Walking Through a Minibinder Design Against a DUF4252 Domain Protein

The target was a DUF4252 domain-containing protein from Prevotellaceae: MKRKVFIFIMWLAAVITAQAQSGLSVSLLFEGKIIPQERMIETRVKGKSLTKYQLSFFRSVRFDLMDVKDIRRIRNLVEQDQQHSINSQSQKNHSLETIMLQLPKENGKNRYLCYKRLNSEITVVYMEGSLSSLDNLKNILK

The binder was a minibinder of 79 residues, and its starting sequence was: MSTLEMEMKVGGYVFRVEIERPGSSPSSNIIEFARVMNDPALMREIAAEARRRGPRLGINKSFTFDAAGYRITVTRLSR

Computed backbone of the complex, before any changes:
Amino acid sequence: MKRKVFIFIMWLAAVITAQAQSGLSVSLLFEGKIIPQERMIETRVKGKSLTKYQLSFFRSVRFDLMDVKDIRRIRNLVEQDQQHSINSQSQKNHSLETIMLQLPKENGKNRYLCYKRLNSEITVVYMEGSLSSLDNLKNILK
Amino acid sequence: MSTLEMEMKVGGYVFRVEIERPGSSPSSNIIEFARVMNDPALMREIAAEARRRGPRLGINKSFTFDAAGYRITVTRLSR
């Protein structure tokens, strides 16, 4: 009984996390299945502290990758999600790449995915909320 | 003036981080929010302080420091 309760709680927590980023390839990254959690700086903001930013959910992970193949692996996850986006904007120069995606609405909320690579440092951000301006998202990554 | 509150997971510990910039303009809260969240030097410094001082905190205890013009308070929530 107690062992089954622990398994159920852990399983329920995984389901809740998956629902927050449901249907995204980058969900594997946020779940720690690509980069170990101890190698990432994970930031999550929820609840009333987001209301003044027109957001209801914010989650980010930041990490360094030195191997080009590993960087490409993360980039491919973002590309997979880009194929299902309604709008996307990207820019790239010698040292910086940014990709901003507007994802299909879910439960009446606008959803956004942002990818930023500055040299070897990668940041991936997922946001939900009433924020409706893509221009505000462009300013986020400058 | 605004205070940004977040939950940060570093080194297997969970912290509440509060970031405040006294006297800051409220003209674009979403831009200020994104600037803080995407400032790698600031975020690394916060993570480094949490990693260094956090394990020695009791649950619901906190410390405060200044970085990049912000006042930052870190509270330990769990292991």

Every structure and every binding outcome described here was computed; none was measured in an experiment.

The site on the target combined a greasy patch with charged surroundings. Its strands supplied I41, T43, V45 and F58, along with the charged residues E42, R44, R62, D64 and E121. Loop residues K52, Y53 and L55 lay nearby, as did L50, I140 and L141 from helices.

The binder met this surface with three elements. In its first strand, M6 packed against target T43, M8 against I41 and K9 against E42, while the backbones of E7 and K9 hydrogen-bonded to those of target R44 and E42. In its first helix, F33 sat on L50, Y53 and F58, with A34, M37 and N38 close by. In its second helix, binder R44 formed a salt bridge (a contact between opposite charges) with target E121, and A47 rested on I41.

Each mutant below was compared with the baseline, meaning the best design up to that point. A mutant became the new baseline only if it was predicted to bind better.

1. The first replacement was F33->L, in the binder's first helix. The phenylalanine had packed against target L50, Y53 and F58, three hydrophobic or aromatic residues. If F33->L is applied to the binder, binding is predicted to go down, so the starting design remained the baseline. The model gave no reliable placement for the mutant, so its contacts could not be read. One possible reason is that leucine, smaller than phenylalanine and without its ring, filled the greasy patch less well.

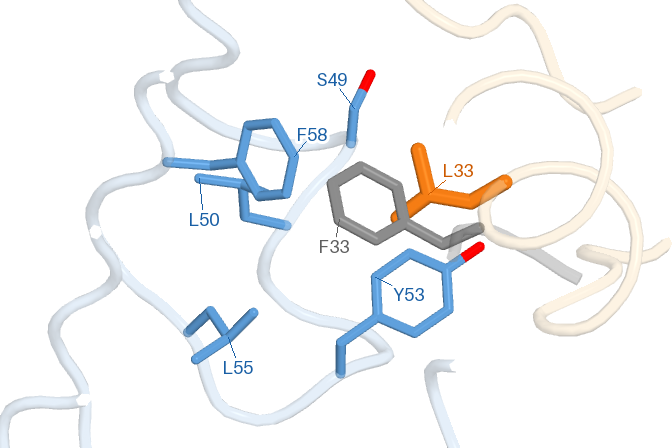
Binder replacement F33->L beside target residues L50, Y53 and F58, with the old side chain in gray, the new one in orange and the target in blue. Only one of the repeated predictions is pictured each time, with dashes for its possible hydrogen bonds; a bond that most other predictions lack is treated as absent in the text.

2. The next mutant combined N38->Y in the first helix with A47->K in the second. N38 had packed against target L141, and A47 against I41. The double variant was annotated as affinity-lowering, again a prediction, and the baseline was kept. No dependable pose was available to show what the new side chains did. Both were much bulkier than the old ones, and lysine also brought a charge towards greasy I41, which may have hurt; the two effects could not be separated.

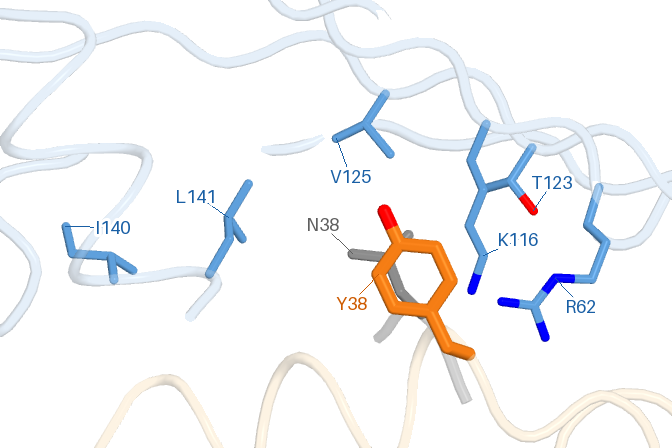
Binder replacement N38->Y near target residues K116, I140 and L141.

3. Two replacements in the first strand followed: L4->A and M6->S. L4 had no lasting contact with the target, whereas M6 packed against T43. Modeling suggested that, with both changes, the binder lost affinity for the target, and the baseline stayed put. The mutant's pose was too uncertain to interpret. Both edits removed hydrophobic bulk, a plausible cause, but the pair did not show which loss mattered.

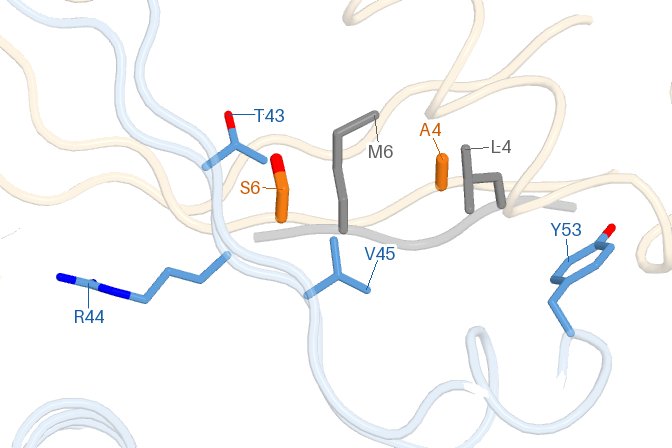
Binder replacements L4->A and M6->S near target residues T43, R44 and V45.

4. This mutant paired E7->Q in the first strand with P40->S at the start of the second helix. E7 had joined its backbone to that of target R44 and also formed a salt bridge with that arginine. P40 had made only slight contact with R62 and E121. Together, E7->Q and P40->S made predicted binding much stronger, and the pair was carried forward. Q7 kept the backbone pairing but lost the salt bridge, while S40 hydrogen-bonded to target E121. Binder R44 also gained a salt bridge with target D64. A polar serine suits a charged neighbor better than proline does, which may have helped, though the share of each edit is unknown.

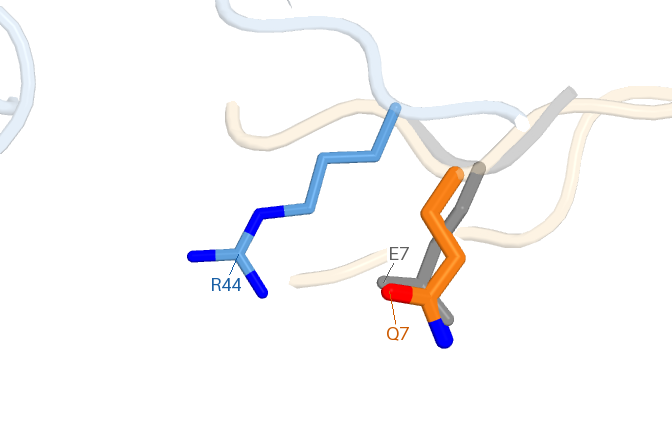
Binder replacement E7->Q facing target residue R44.

5. R44->K changed one positively charged residue for another in the second helix. The binder's arginine had formed salt bridges with target D64 and E121 and had also packed against E121. If R44->K is applied to the binder, binding is predicted to go up, and the lysine entered the baseline. K44 kept both salt bridges, as expected from its retained charge. Elsewhere, E32 gained a salt bridge with K52 and F33 reached V45, while N38 lost contacts with K116 and I140. These shifts did not clearly explain the gain.

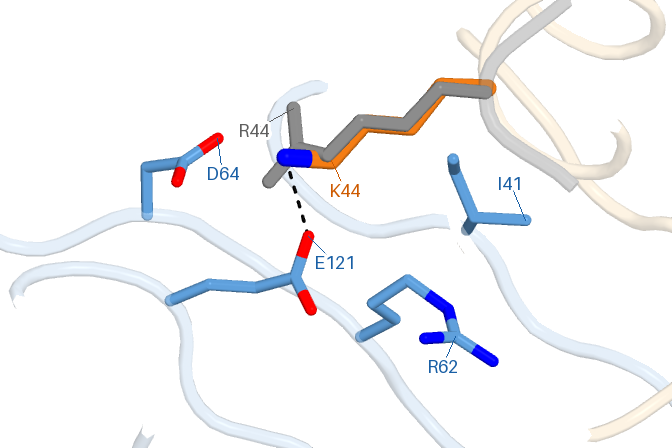
Binder replacement R44->K near target residues R62, D64 and E121.

6. Two first-helix residues changed together: A34->P and M37->V. A34 had packed against target Y53. M37 had packed against T43 and F58, and its backbone hydrogen-bonded to R62. The double variant was annotated as strongly affinity-enhancing, on computed grounds, and became the new baseline. P34 touched I140 as well as Y53, while V37 kept F58 and the backbone bond but gave up T43. Proline's larger nonpolar surface may have suited the patch better than alanine's, but the pair did not isolate either contribution.

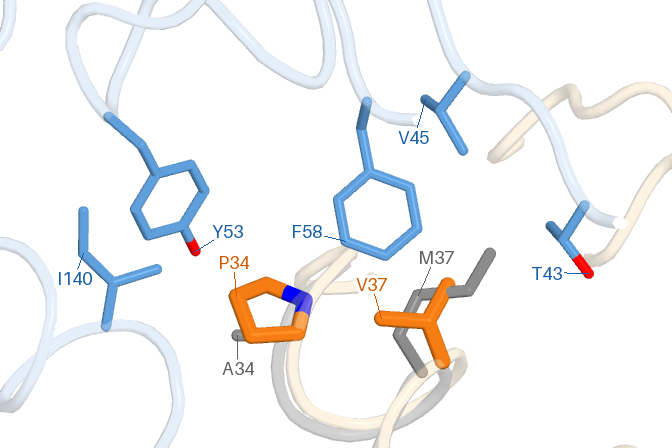
Binder replacements A34->P and M37->V near target residues Y53, F58 and I140.

7. This mutant joined E32->D, in the loop before the first helix, to K44->L in the second helix. E32 had a salt bridge with target K52 and a hydrogen bond to Y53; K44 had salt bridges with D64 and E121. Modeling suggested that the binder retained its affinity for the target, so neither edit was adopted. D32 kept only the hydrogen bond, and L44 made slight contacts with I41, R62 and E121. Leucine cannot form salt bridges, yet their loss carried no visible penalty here, and the contacts did not show what made up for it.

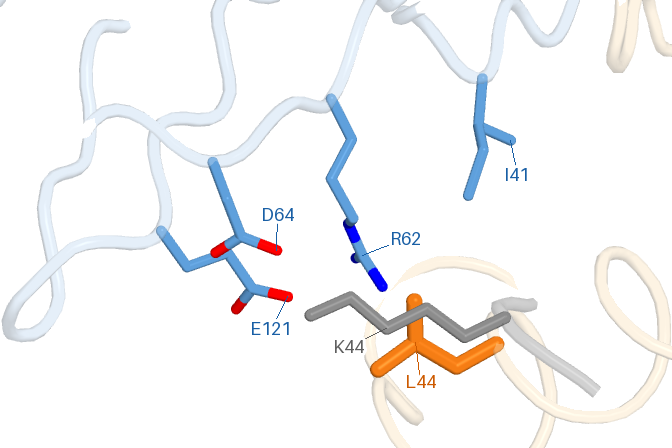
Binder replacement K44->L near target residues I41, R62, D64 and E121.

8. E5->R in the first strand was tried with N38->S in the first helix. E5 had only grazed target V45, while N38's side chain hydrogen-bonded to the backbone of L141. The two replacements made predicted binding no different, and the baseline was unchanged. R5 grazed V45 and S49, and S38 had no lasting contact. Serine's shorter side chain probably could not reach as far, which implies that the asparagine's bond counted for little, unless R5 compensated.

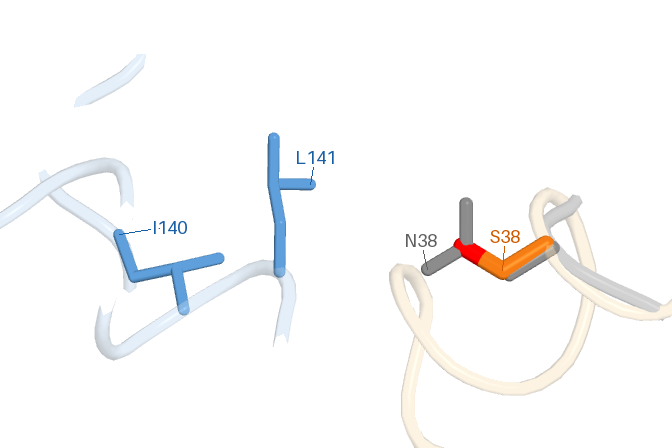
Binder replacement N38->S near target residues I140 and L141.

9. Here the second helix received two larger hydrophobic residues, S40->W and A47->L. S40 had hydrogen-bonded to target R62 and E121, and A47 had packed against I41. If both are applied to the binder, binding is predicted to go down sharply, and the baseline was retained. W40 packed against R62 and E121 without the hydrogen bonds, and L47 still touched I41. K9 and G12 in the binder also lost contacts with Q37. Placing a bulky aromatic side chain where a small polar one had bonded to charged residues is a likely problem, though A47->L may have contributed.

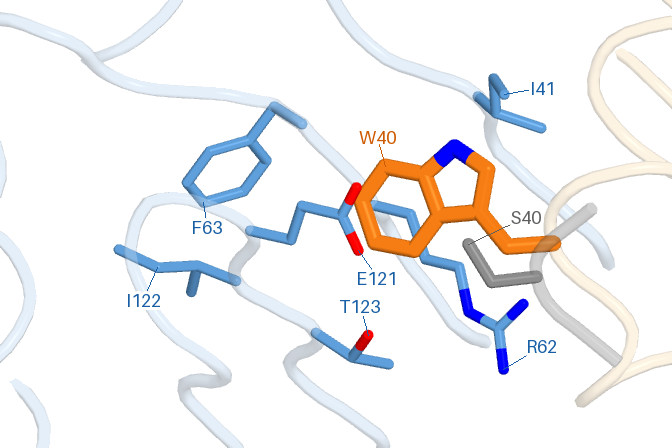
Binder replacement S40->W near target residues R62 and E121.

10. F33->M returned to the center of the greasy patch. In the baseline, F33 packed against target L50, Y53, L55 and F58. The variant was annotated as affinity-preserving, a computed label, and the phenylalanine stayed. M33 packed against V45, L50 and Y53, and the backbone bond from G12 to Q37 disappeared. Methionine is long, flexible and hydrophobic, which may be why it could stand in for the ring.

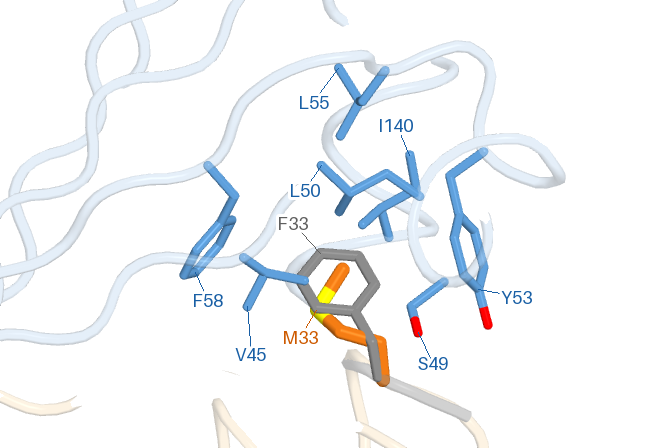
Binder replacement F33->M near target residues V45, L50, Y53, L55 and F58.

11. Three replacements came together: M8->N in the first strand, G11->L in the loop after it, and P34->W in the first helix. M8 had lightly touched target I41, E42 and T43; G11 had lightly touched Q37 and E38; P34 had packed against Y53 and I140. Modeling suggested that the binder lost much of its affinity for the target, and the baseline held. W34 shifted to F58 and L141, also hydrogen-bonding to the backbone of L141, while N8 and L11 still made only light contacts. Tryptophan is far larger than proline and may have disturbed the local fit, but with three edits the blame could not be assigned.

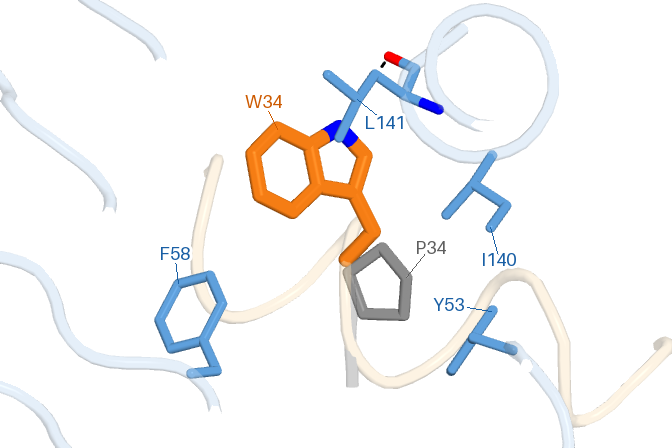
Binder replacement P34->W near target residues Y53, F58, I140 and L141.

12. This mutant carried E32->D, V37->I and S40->D. E32 had bonded to target K52 and Y53, V37 had packed against F58 with a backbone bond to R62, and S40 had hydrogen-bonded to R62 and E121. The trio made predicted binding no different, so none of it was kept. D32 held only Y53, and I37 kept F58 but not the backbone bond. D40 formed a salt bridge with R62 while sitting near the like charge of E121; that attraction and repulsion may have offset each other.

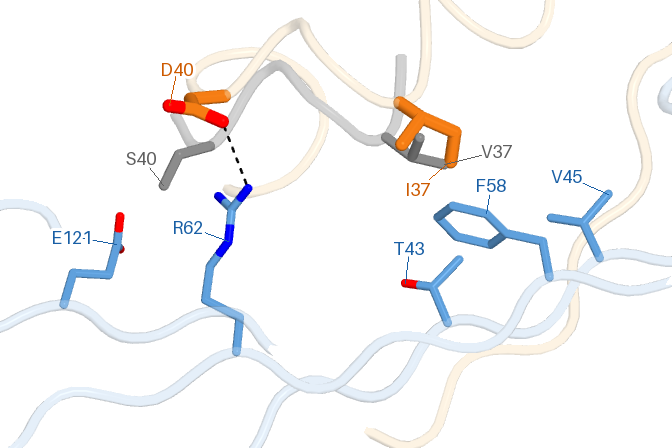
Binder replacements V37->I and S40->D near target residues F58, R62 and E121.

13. K9->R in the first strand was combined with F33->M. K9 had packed against target Q37 and E42 and formed backbone bonds with both, while F33 had packed against L50, Y53, L55 and F58. If the pair is applied to the binder, binding is predicted to stay flat, and the baseline did not move. R9 kept its backbone pairing with E42 and added a salt bridge, but lost Q37; M33 packed against V45, L50 and Y53. Both replacements preserved the general character of the old residue, charged in one case and hydrophobic in the other, which fits the small effect.

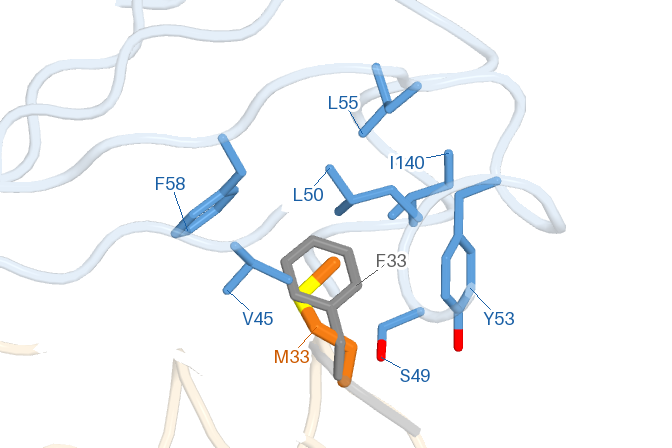
Binder replacement F33->M, from the mutant that also carried K9->R, near target residues V45, L50 and Y53.

14. Three edits were made at once: M6->L in the first strand, N29->P in the loop before the first helix, and M43->I in the second helix. M6 and M43 had both packed against target T43, while N29 had no lasting contact. The triple variant was annotated as affinity-enhancing, by prediction, and became the baseline. L6 still packed against T43, P29 stayed clear of the target, and I43 made only light contacts. M8 now packed against T43 and E32 against K52. Leucine kept the hydrophobic character of position 6, but the contacts did not reveal which edit produced the gain.

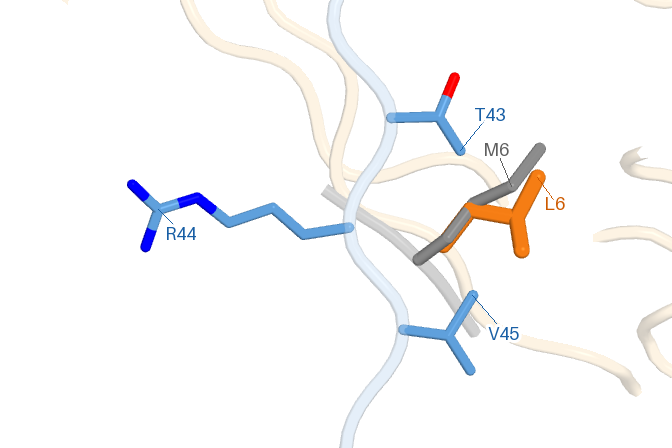
Binder replacement M6->L near target residues T43, R44 and V45.

15. D39->N removed a negative charge from the loop between the binder's two helices. D39 had no lasting contact with the target. Modeling suggested that the binder retained its affinity for the target, and the aspartate stayed. N39 made no lasting contact either, so a small effect was unsurprising.

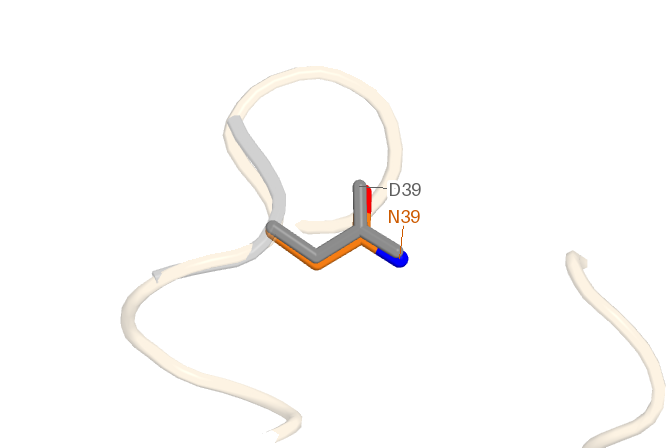
Binder replacement D39->N, with no target residue close enough to be drawn.

16. G11->A added a single methyl group in the loop after the first strand, where G11 had only brushed target E38. G11->A made predicted binding no different, and glycine was retained. A11 brushed E38 in the same way, consistent with so small a change in size.

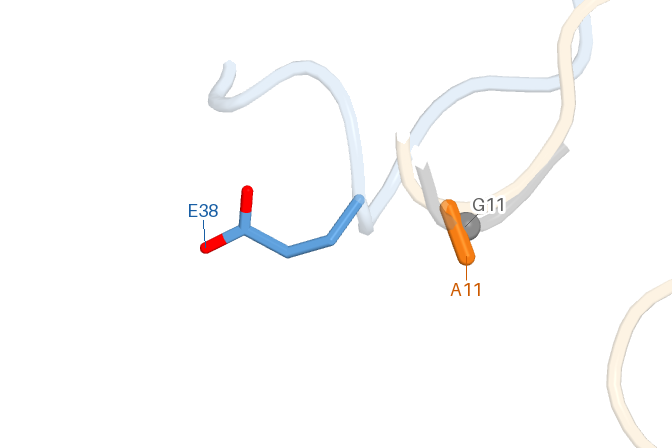
Binder replacement G11->A near target residue E38.

17. E32->D was now tested alone. E32 had packed against target K52, formed a salt bridge with it and hydrogen-bonded to Y53. If E32->D is applied to the binder, binding is predicted to stay flat, and the glutamate remained. D32 kept the salt bridge and hydrogen bond and packed against Y53, although N38 lost its packing on L141. The retained negative charge probably accounts for the similar result.

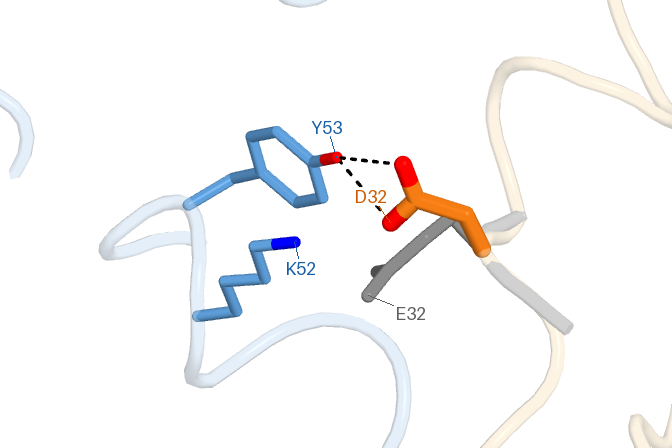
Binder replacement E32->D near target residues K52 and Y53.

18. K9->R was also tested alone. K9 had packed against target Q37 and E42 and paired its backbone with that of E42. The variant was annotated as affinity-preserving, again computationally, and lysine stayed in place. R9 kept all of these contacts and added a salt bridge with E42. Because both residues are positively charged, the swap changed little; the extra salt bridge brought no visible benefit.

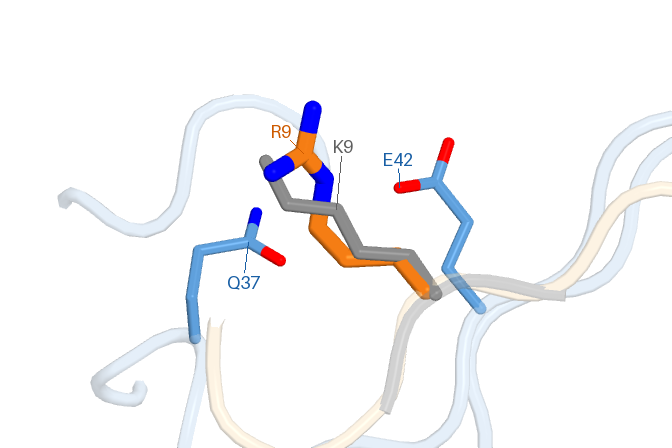
Binder replacement K9->R near target residues Q37 and E42.

19. The last mutant combined M8->L in the first strand with F33->N in the first helix. M8 had packed against target T43, and F33 against V45, L50, Y53, F58 and I140. Modeling suggested that the binder lost much of its affinity for the target, and the baseline stood. N33 only grazed Y53, and L8 made light contacts with I41, E42 and T43. K44 also lost its salt bridge with D64. Putting a polar side chain into a hydrophobic patch is the likeliest cause, though M8->L was not tested separately.

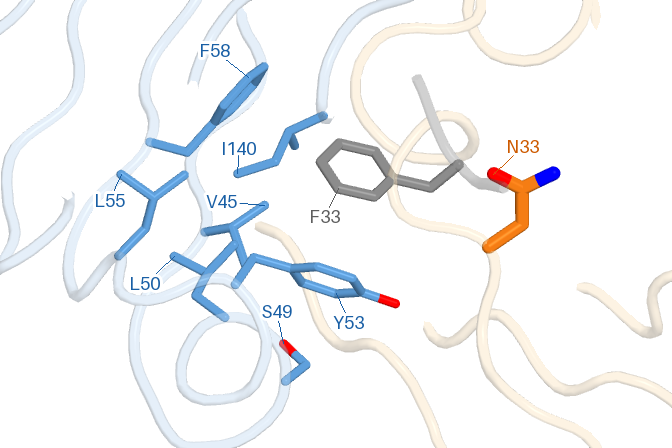
Binder replacement F33->N near target residues V45, L50, Y53, F58 and I140.

The overall best design was therefore the mutant from paragraph 14, predicted to bind far better than the starting design. Its sequence was: MSTLELQMKVGGYVFRVEIERPGSSPSSPIIEFPRVVNDSALIKEIAAEARRRGPRLGINKSFTFDAAGYRITVTRLSR

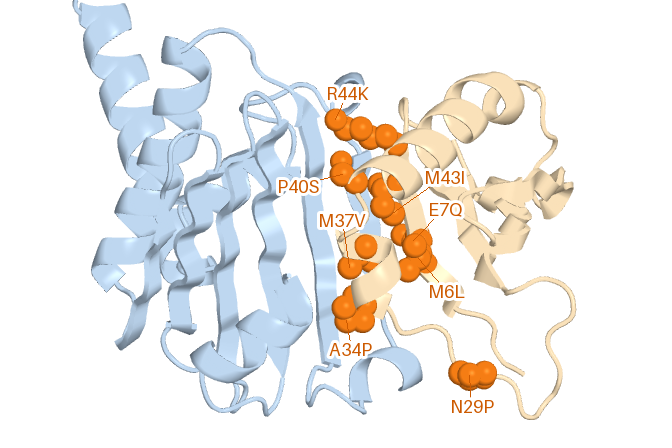
The whole final complex, with the target in pale blue, the binder in pale orange and the side chains that differ from the start as orange spheres.

Taken together, the predictions favored a binder that matched the target's greasy patch with hydrophobic side chains and its charged rim with polar or oppositely charged ones. Position 33 was central: phenylalanine packed against V45, L50, Y53, F58 and I140, methionine was tolerated, leucine looked worse in the starting design, and asparagine featured in a severe loss. Beside it, proline at 34 and valine at 37 arrived together in a large gain, while tryptophan at 34 appeared only in a poor triple mutant.

In the first strand, position 6 favored a hydrophobic residue against T43, although its edits always came with others. Position 9 accepted either lysine or arginine near E42. At position 7, glutamine kept the backbone pairing with target R44, and losing the salt bridge did not prevent a large gain.

Near R62 and E121, a small polar residue at position 40 looked suitable, and bulky tryptophan looked risky. Lysine at 44 matched the acidic D64 and E121, yet leucine in a double mutant cost nothing visible, so that charge may not be essential. At position 32, either acid served opposite K52 and Y53. At position 47, small alanine sat well on I41, while lysine and leucine appeared only in weaker pairs. The main things to avoid were polar groups in the greasy patch and oversized side chains around it, with the caution that several of these lessons rest on edits made together.